# Editing an antibody Fv against a Eubacteriales carrier domain

The target was a carrier domain-containing protein from Eubacteriales: MEKEQIVTKLTEVIHDVLPELDEVDMHANMVNEYGVNSVSLIRLLVAAESKFDISFTDYELALSDYDSFSDIAAVIAEKLA

The starting Fv, with its heavy chain (HC) and light chain (LC) each numbered sequentially: VH: QVQLVQSGPEVKKPGTSMKISCKASGFTLTNYYVQWVRQARGQRLEWIGWILFRFGFDNYAQKFQERVTITRDMSTSTAYMELSSLRSEDTAVYYCAANEVGDRPFAYWGQGTLVTVSS VL: DIQMTQSPSSLSASVGDRVTITCRASQSIRDRLNWYQQKPGRAPKLLIYAASNLHSGVPSRFSGSGSGTDFTLTISSLQPEDFATYYCQQVRPSRTTFGQGTKLEIK

Backbone model:
């Protein structure tokens, strides 16, 4: 699965979990620009597990480990490799 | 024989851009992040950003977000870092480093590239 | 975000001394901490990864310990080639931070 396909699928997950968001800048700070908190992050990661058929570890569930949706996309890419 | 080889030193005027290359030799970057770190004289190591080489996902420190672009060319096993709107405080040695995916340490480092920004 | 604070900022020691350098994270990073050695004019060199694992080719006089917020690098018997600056580094999936460094000088 290539970068563009991962971004497309992740964008679908973002809109499913955070339907109030319009266009999403993948490099923007999720907390500051989009109000992502620990609850919404966990919902996003769980939805991504289903969408991509992957599993996140306990270490990967902390909001402080991510700045942007691009950071999440990179972790998804590692797991699909 | 395994190494990261960076492009040579540069002298730049304020307001211009610089672009450094980082080529892997003796190994492939397929399962690696390429990281960029700089160090001004007498200062700490400062992380700039990374690219996940195989896929092209990138991330930047907030301080550099507006001015830095990290790219790669898979056919030449080379990563690049471009910093725009240079200022004198950007004078530093710029390093590339590589870490394997899975939270691995920066085991490979380039030799460093001195960039001097002078008026 | 995560601040890494090293102590001391510098120290002087003699060959044969036991040297201890500490690193404190502003919040728990579990064991996701690395140590690097850097000599003047050269790139950093990895010593310890994941708090306590010795990197291949690094002498056994180097050791690391700690978890959570408090970490220690120990050199059990200082050698002439160990005079350098030492950095700790926290790693997370998305980003990393280096400590300010500890300069180790010959007495």
């Amino acid at each position: 699965m290539e970068k563009e396909q991962i971004v497309t699928k992740l964008t679908e997950v973002i809109h499913d979990v955070l339907p109030e968001l319009d266009e999403v800048d993948m490099h923007a700070n999720m907390v500051n620009e989009y109000g992502v908190n620990s609850v919404s992050l966990i919902r996003l990661l769980v939805a991504a597990e289903s969408k991509f058929d992957i599993s996140f570890t306990d270490y990967e569930l902390a909001l402080s480990d991510y700045d942007s949706f691009s950071d999440i996309a990179a972790v998804i890419a590692e797991k699909l490799a | 024989q395994v190494q990261l080889v960076q492009s040579g030193p540069e002298v730049k005027k304020p307001g211009t851009s610089m672009k450094i290359s980082c080529k892997a030799s003796g190994f492939t970057l397929t399962n690696y992040y390429v990281q960029w770190v700089r160090q001004a004289r007498g200062q700490r190591l400062e992380w700039i950003g990374w690219i996940l080489f195989r896929f092209g996902f990138d991330n930047y420190a907030q301080k550099f977000q507006e001015r830095v672009t990290i790219t790669r060319d898979m056919s030449t096993s080379t990563a690049y870092m471009e910093l725009s709107s240079l200022r004198s405080e950007d004078t530093a040695v710029y390093y590339c480093a590589a870490n394997e995916v899975g939270d691995r340490p920066f085991a490979y480092w380039g030799q460093g590239t001195l960039v001097t920004v002078s008026s | 975000d995560i601040q890494m604070t090293q102590s001391p900022s510098s120290l002087s020691a003699s060959v044969g001394d036991r040297v201890t350098i500490t690193c404190r994270a502003s919040q728990s990073i579990r064991d996701r901490l690395n140590w690097y050695q850097q000599k003047p004019g050269r790139a950093p060199k990895l010593l310890i990864y994941a708090a306590s694992n010795l990197h291949s080719g690094v002498p056994s006089r180097f050791s690391g310990s700690g978890s959570g917020t408090d970490f220690t690098l120990t050199i059990s018997s200082l050698q002439p080639e160990d005079f350098a600056t030492y950095y700790c580094q926290q790693v997370r999936p998305s980003r990393t931070t280096f400590g300010q460094g500890t300069k180790l000088e010959i007495k």

Every structure and binding effect described here was predicted by computation, and none was measured.

Trial 1. HC N59H, in CDR-H2, came out ahead in the prediction. The asparagine had hydrogen-bonded to target D71, whereas the histidine bonded to target D67 and rested against both aspartates. Its larger polar ring probably suited this acidic pair, although contacts also shifted elsewhere, including a new backbone hydrogen bond between LC S94 and target D65. The edit joined the parent sequence.

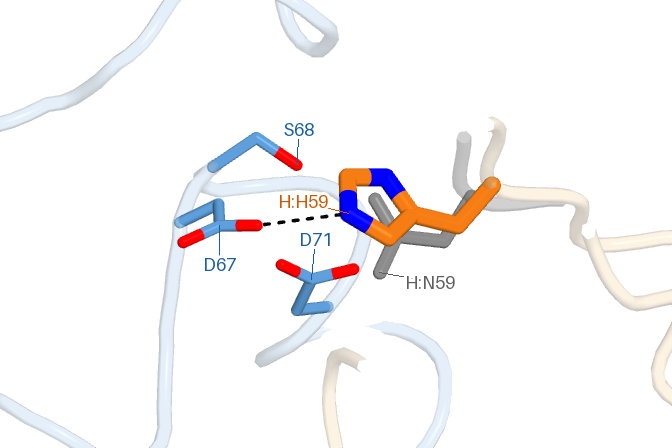
HC N59H near target D67, S68 and D71, with the old side chain gray, the new one orange and target residues blue. Dashes in these pictures mark polar contacts in a single prediction; the text counts only contacts that most of the models share.

Trial 2. LC R95L, in CDR-L3, was disfavored by the calculation. Arginine had formed a salt bridge with target D67, which leucine only grazed, and neighboring LC S94 lost its backbone-to-backbone bond with target D65. A hydrocarbon side chain offers a carboxylate neither charge nor hydrogen bonds, which likely explains the drop. R95 stayed.

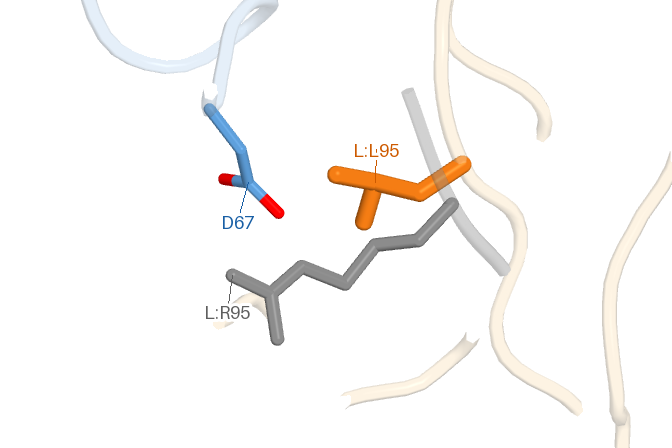
LC R95L beside target D67.

Trial 3. With HC G102K, in CDR-H3, predicted binding was essentially unchanged. The glycine backbone had hydrogen-bonded to target E78, while the lysine found no lasting partner. Nearby HC R104 gained a salt bridge to that same glutamate, perhaps offsetting the loss. The parent sequence kept its glycine.

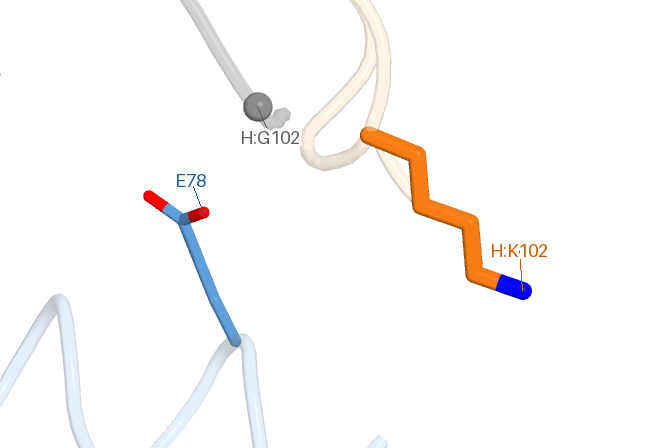
HC G102K with target E78.

Trial 4. LC R92N, in CDR-L3, finished about level with the parent sequence in silico. The arginine's hydrogen bond to the backbone of target S64 disappeared, and the shorter asparagine lay against target D65. Neither that bond nor a positive charge seemed essential here. The edit was not adopted.

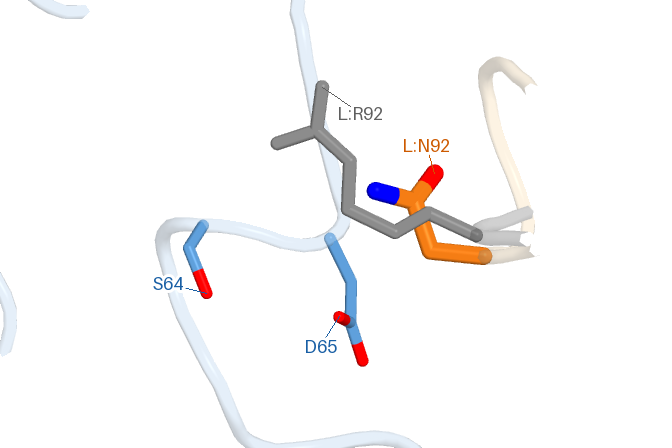
LC R92N near target S64 and D65.

Trial 5. HC G56D, in CDR-H2, reduced predicted binding and was dropped. Both residues made a backbone hydrogen bond to target K3, but the aspartate added no salt bridge with that lysine. Apart from LC S94 slipping off target Y66, the contacts offered little explanation. The loop may need backbone angles that glycine adopts more easily.

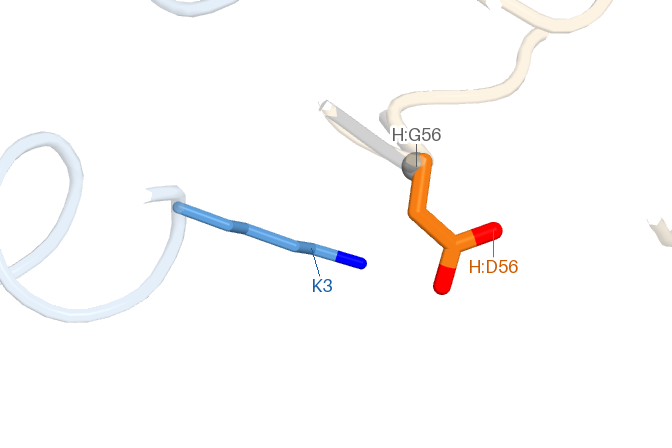
HC G56D beside target K3.

Trial 6. LC R95S underperformed in silico. The short serine made no consistent contact, so this CDR-L3 position lost its salt bridge to target D67. LC R92 picked up that aspartate instead, while LC S94 lost touch with target Y66. With both a hydrophobic and a small polar replacement falling behind, arginine's reach and charge appeared to matter, and it was retained.

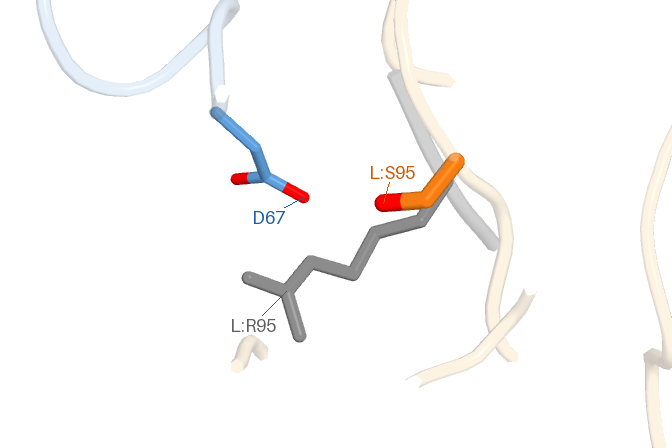
LC R95S with target D67.

Trial 7. The design carrying HC V101M, in CDR-H3, was expected to be a stronger binder. Valine and methionine both packed against target E78. Elsewhere, LC S94 gained contact with target D67, and LC R32 lost a hydrogen bond to the backbone of target Y59. These shifts did not clearly explain the gain, though flexible methionine may fit better along the glutamate's carbon stem. The edit was carried forward.

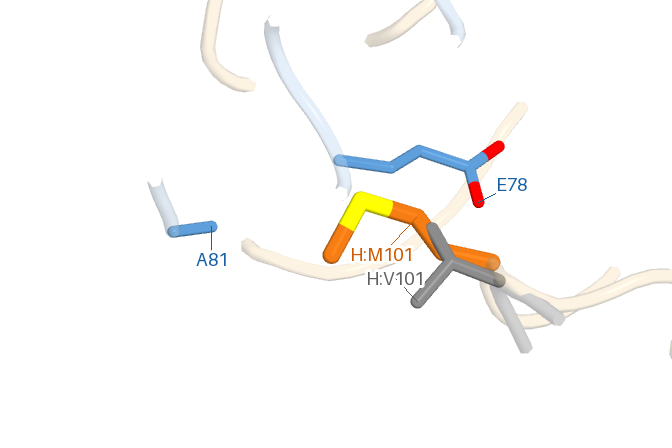
HC V101M near target E78 and A81.

Trial 8. HC D103G, also in CDR-H3, made no real difference to predicted binding. Neither residue held a steady contact with the target. Removing a negative charge might seem helpful against an acidic protein, but this one was probably too far from the surface to matter. The parent sequence stayed as it was.

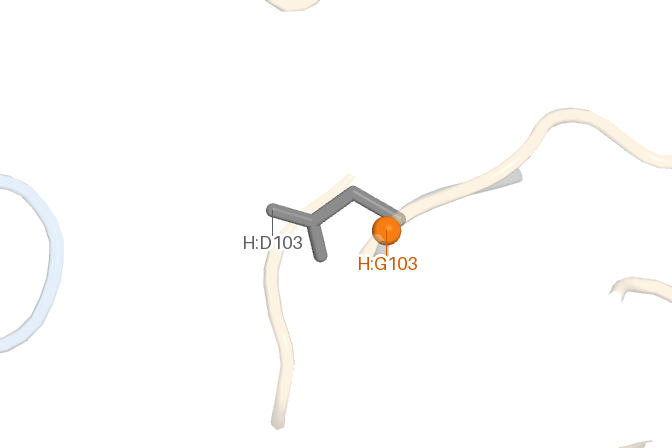
HC D103G, with no target residue close enough to be drawn.

Trial 9. HC Y33N, in CDR-H1, fell far behind in the prediction and was discarded. Tyrosine had both hydrogen-bonded to target E78 and packed against it, and asparagine kept only the bond. In CDR-H2, HC L52 came away from target A74 and HC F55 from target I6. New polar contacts elsewhere did not compensate. The aromatic ring thus seemed important, possibly as a support for the neighboring hydrophobic contacts.

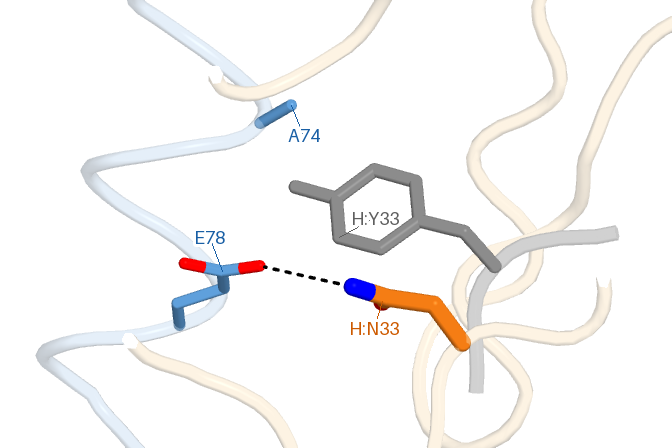
HC Y33N with target A74 and E78.

Trial 10. LC P93I, in CDR-L3, was favored by the calculation. Proline had touched only target D65. Isoleucine reached target E60, D65, Y66 and V75, and formed a backbone-to-backbone hydrogen bond with D65. Replacing proline frees a backbone NH, and the new side chain probably filled unused space as well. Although HC D58 lost its hydrogen bond to target H27, the edit entered the parent sequence.

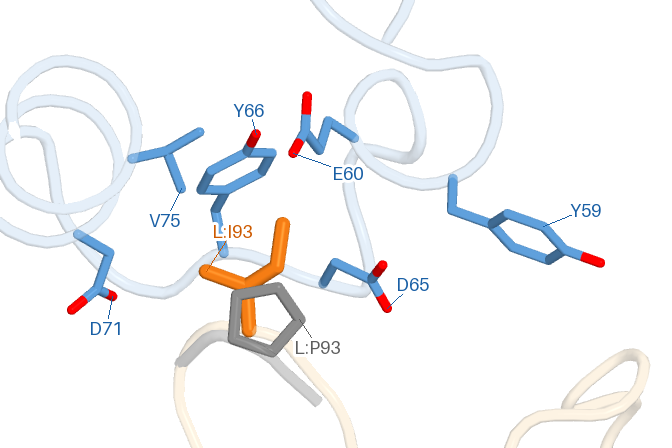
LC P93I among target Y59, E60, D65, Y66, D71 and V75.

Trial 11. HC F55L, in CDR-H2, was expected to give a weaker binder. Phenylalanine had covered a nonpolar patch formed by target I6, A77 and A81, whereas leucine touched only target E2. Being hydrophobic was apparently not enough, and the broad ring may be needed to span the patch. F55 remained.

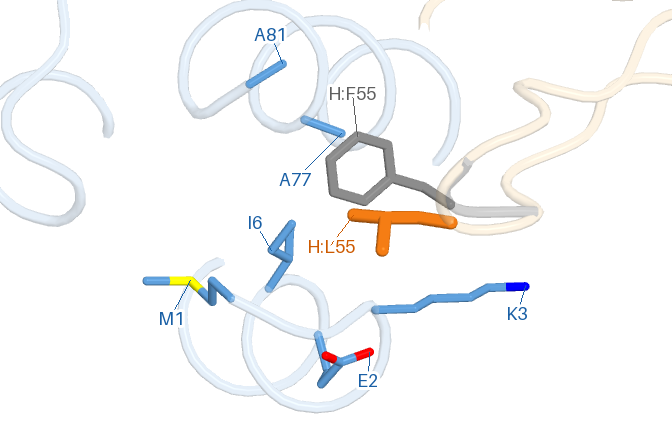
HC F55L near target M1, E2, K3, I6, A77 and A81.

Trial 12. LC D31L, in CDR-L1, left predicted binding about where it was. The aspartate had hydrogen-bonded to target Y59, and the leucine merely brushed that tyrosine. The bond presumably contributed little, as is common when water can compete for both partners. The edit was set aside.

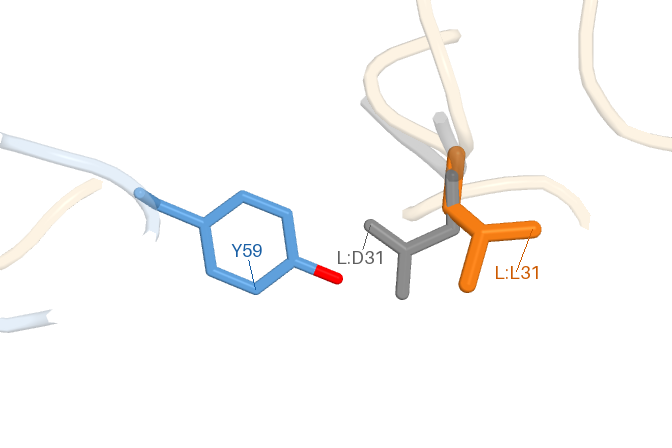
LC D31L beside target Y59.

Trial 13. LC R30I, in CDR-L1, came out behind in the prediction. Arginine had done two jobs, leaning on target Y59 and forming a salt bridge with target D65. Isoleucine did neither, probably because it is shorter and uncharged. LC I93 also lost its backbone bond to target D65, and small gains elsewhere did not make up the difference. The arginine was kept.

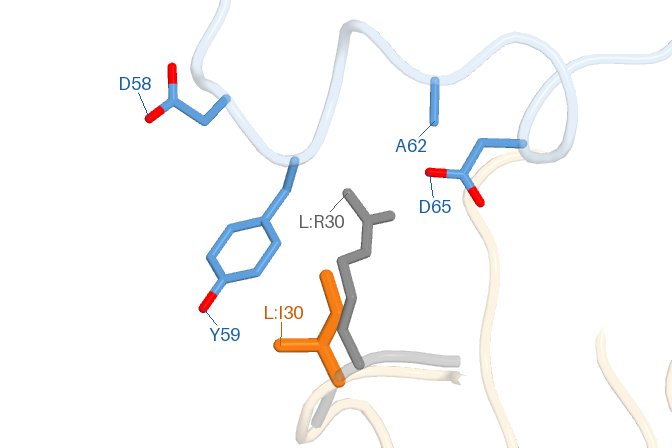
LC R30I near target D58, Y59, A62 and D65.

Trial 14. LC I93R performed about as well as the parent sequence in silico. Arginine preserved the backbone bond to target D65 and the packing on target D65, Y66 and V75, and added salt bridges to target E60 and E78. Those may have been offset by the cost of stripping water from the charges, or by LC R92 losing its bond to target S64. The shared packing and backbone bond seemed to count for more than charge. Isoleucine stayed in CDR-L3.

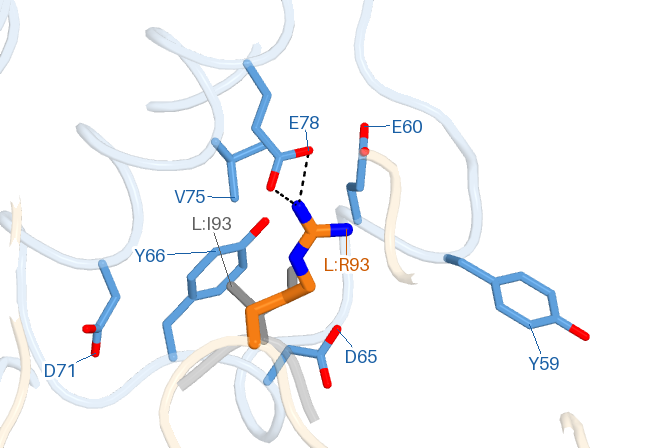
LC I93R among target Y59, E60, D65, Y66, D71, V75 and E78.

Trial 15. Predicted binding was reduced by LC R30E. The glutamate hardly touched target Y59 and could not replace the salt bridge to target D65, which it would tend to repel. CDR-L3 contacts shifted too: LC R92 bridged to target D65, while LC I93 traded its backbone bond there for one with target Y59. As with isoleucine at this position, losing a long cationic side chain was the likely cost, and the edit was left out.

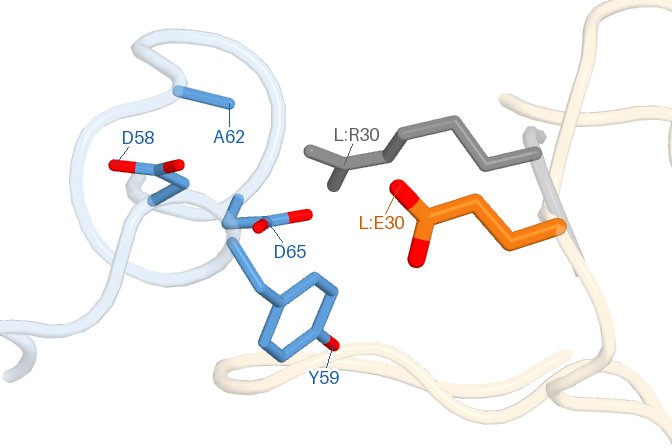
LC R30E near target D58, Y59, A62 and D65.

The best design overall combined HC N59H, HC V101M and LC P93I. It came out far ahead of the starting Fv in the prediction, with a confidently modelled interface.

Its sequence was: VH: QVQLVQSGPEVKKPGTSMKISCKASGFTLTNYYVQWVRQARGQRLEWIGWILFRFGFDHYAQKFQERVTITRDMSTSTAYMELSSLRSEDTAVYYCAANEMGDRPFAYWGQGTLVTVSS VL: DIQMTQSPSSLSASVGDRVTITCRASQSIRDRLNWYQQKPGRAPKLLIYAASNLHSGVPSRFSGSGSGTDFTLTISSLQPEDFATYYCQQVRISRTTFGQGTKLEIK

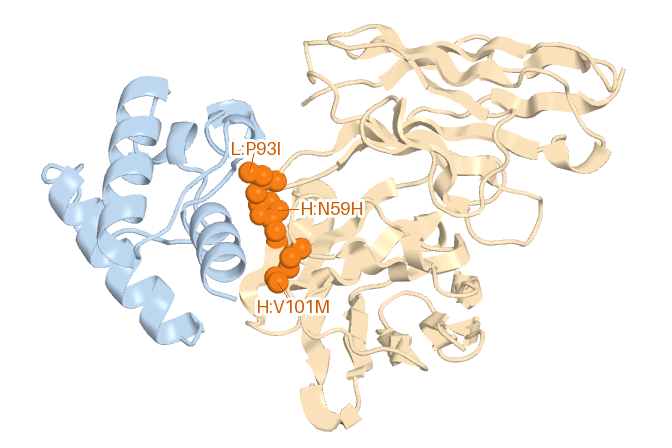
The final complex, with the target pale blue, the binder pale orange and side chains that differ from the start as orange spheres.

For this target, the predictions favored aromatic bulk on the heavy chain: HC Y33 against target E78, and HC F55 over target I6, A77 and A81. HC W50, L52 and F57 packed on the same helical face around target A74, but were never varied. Methionine was preferred to valine at HC 101, and glycine to aspartate at HC 56.

On the acidic surface, the predictions favored histidine at HC 59 between target D67 and D71, and arginines at LC 30 and LC 95 for target D65 and D67. LC 93 did best with a sizeable side chain that reached target Y66 and V75 while its backbone bonded to target D65, and isoleucine and arginine served about equally.

Single substitutions at HC 102, HC 103, LC 31 and LC 92 were tolerated, and extra positive charge alone brought no predicted gain. The changes to avoid, by these calculations, were replacing the ring at HC 33 above all, then giving up HC F55, HC G56, LC R30 or LC R95.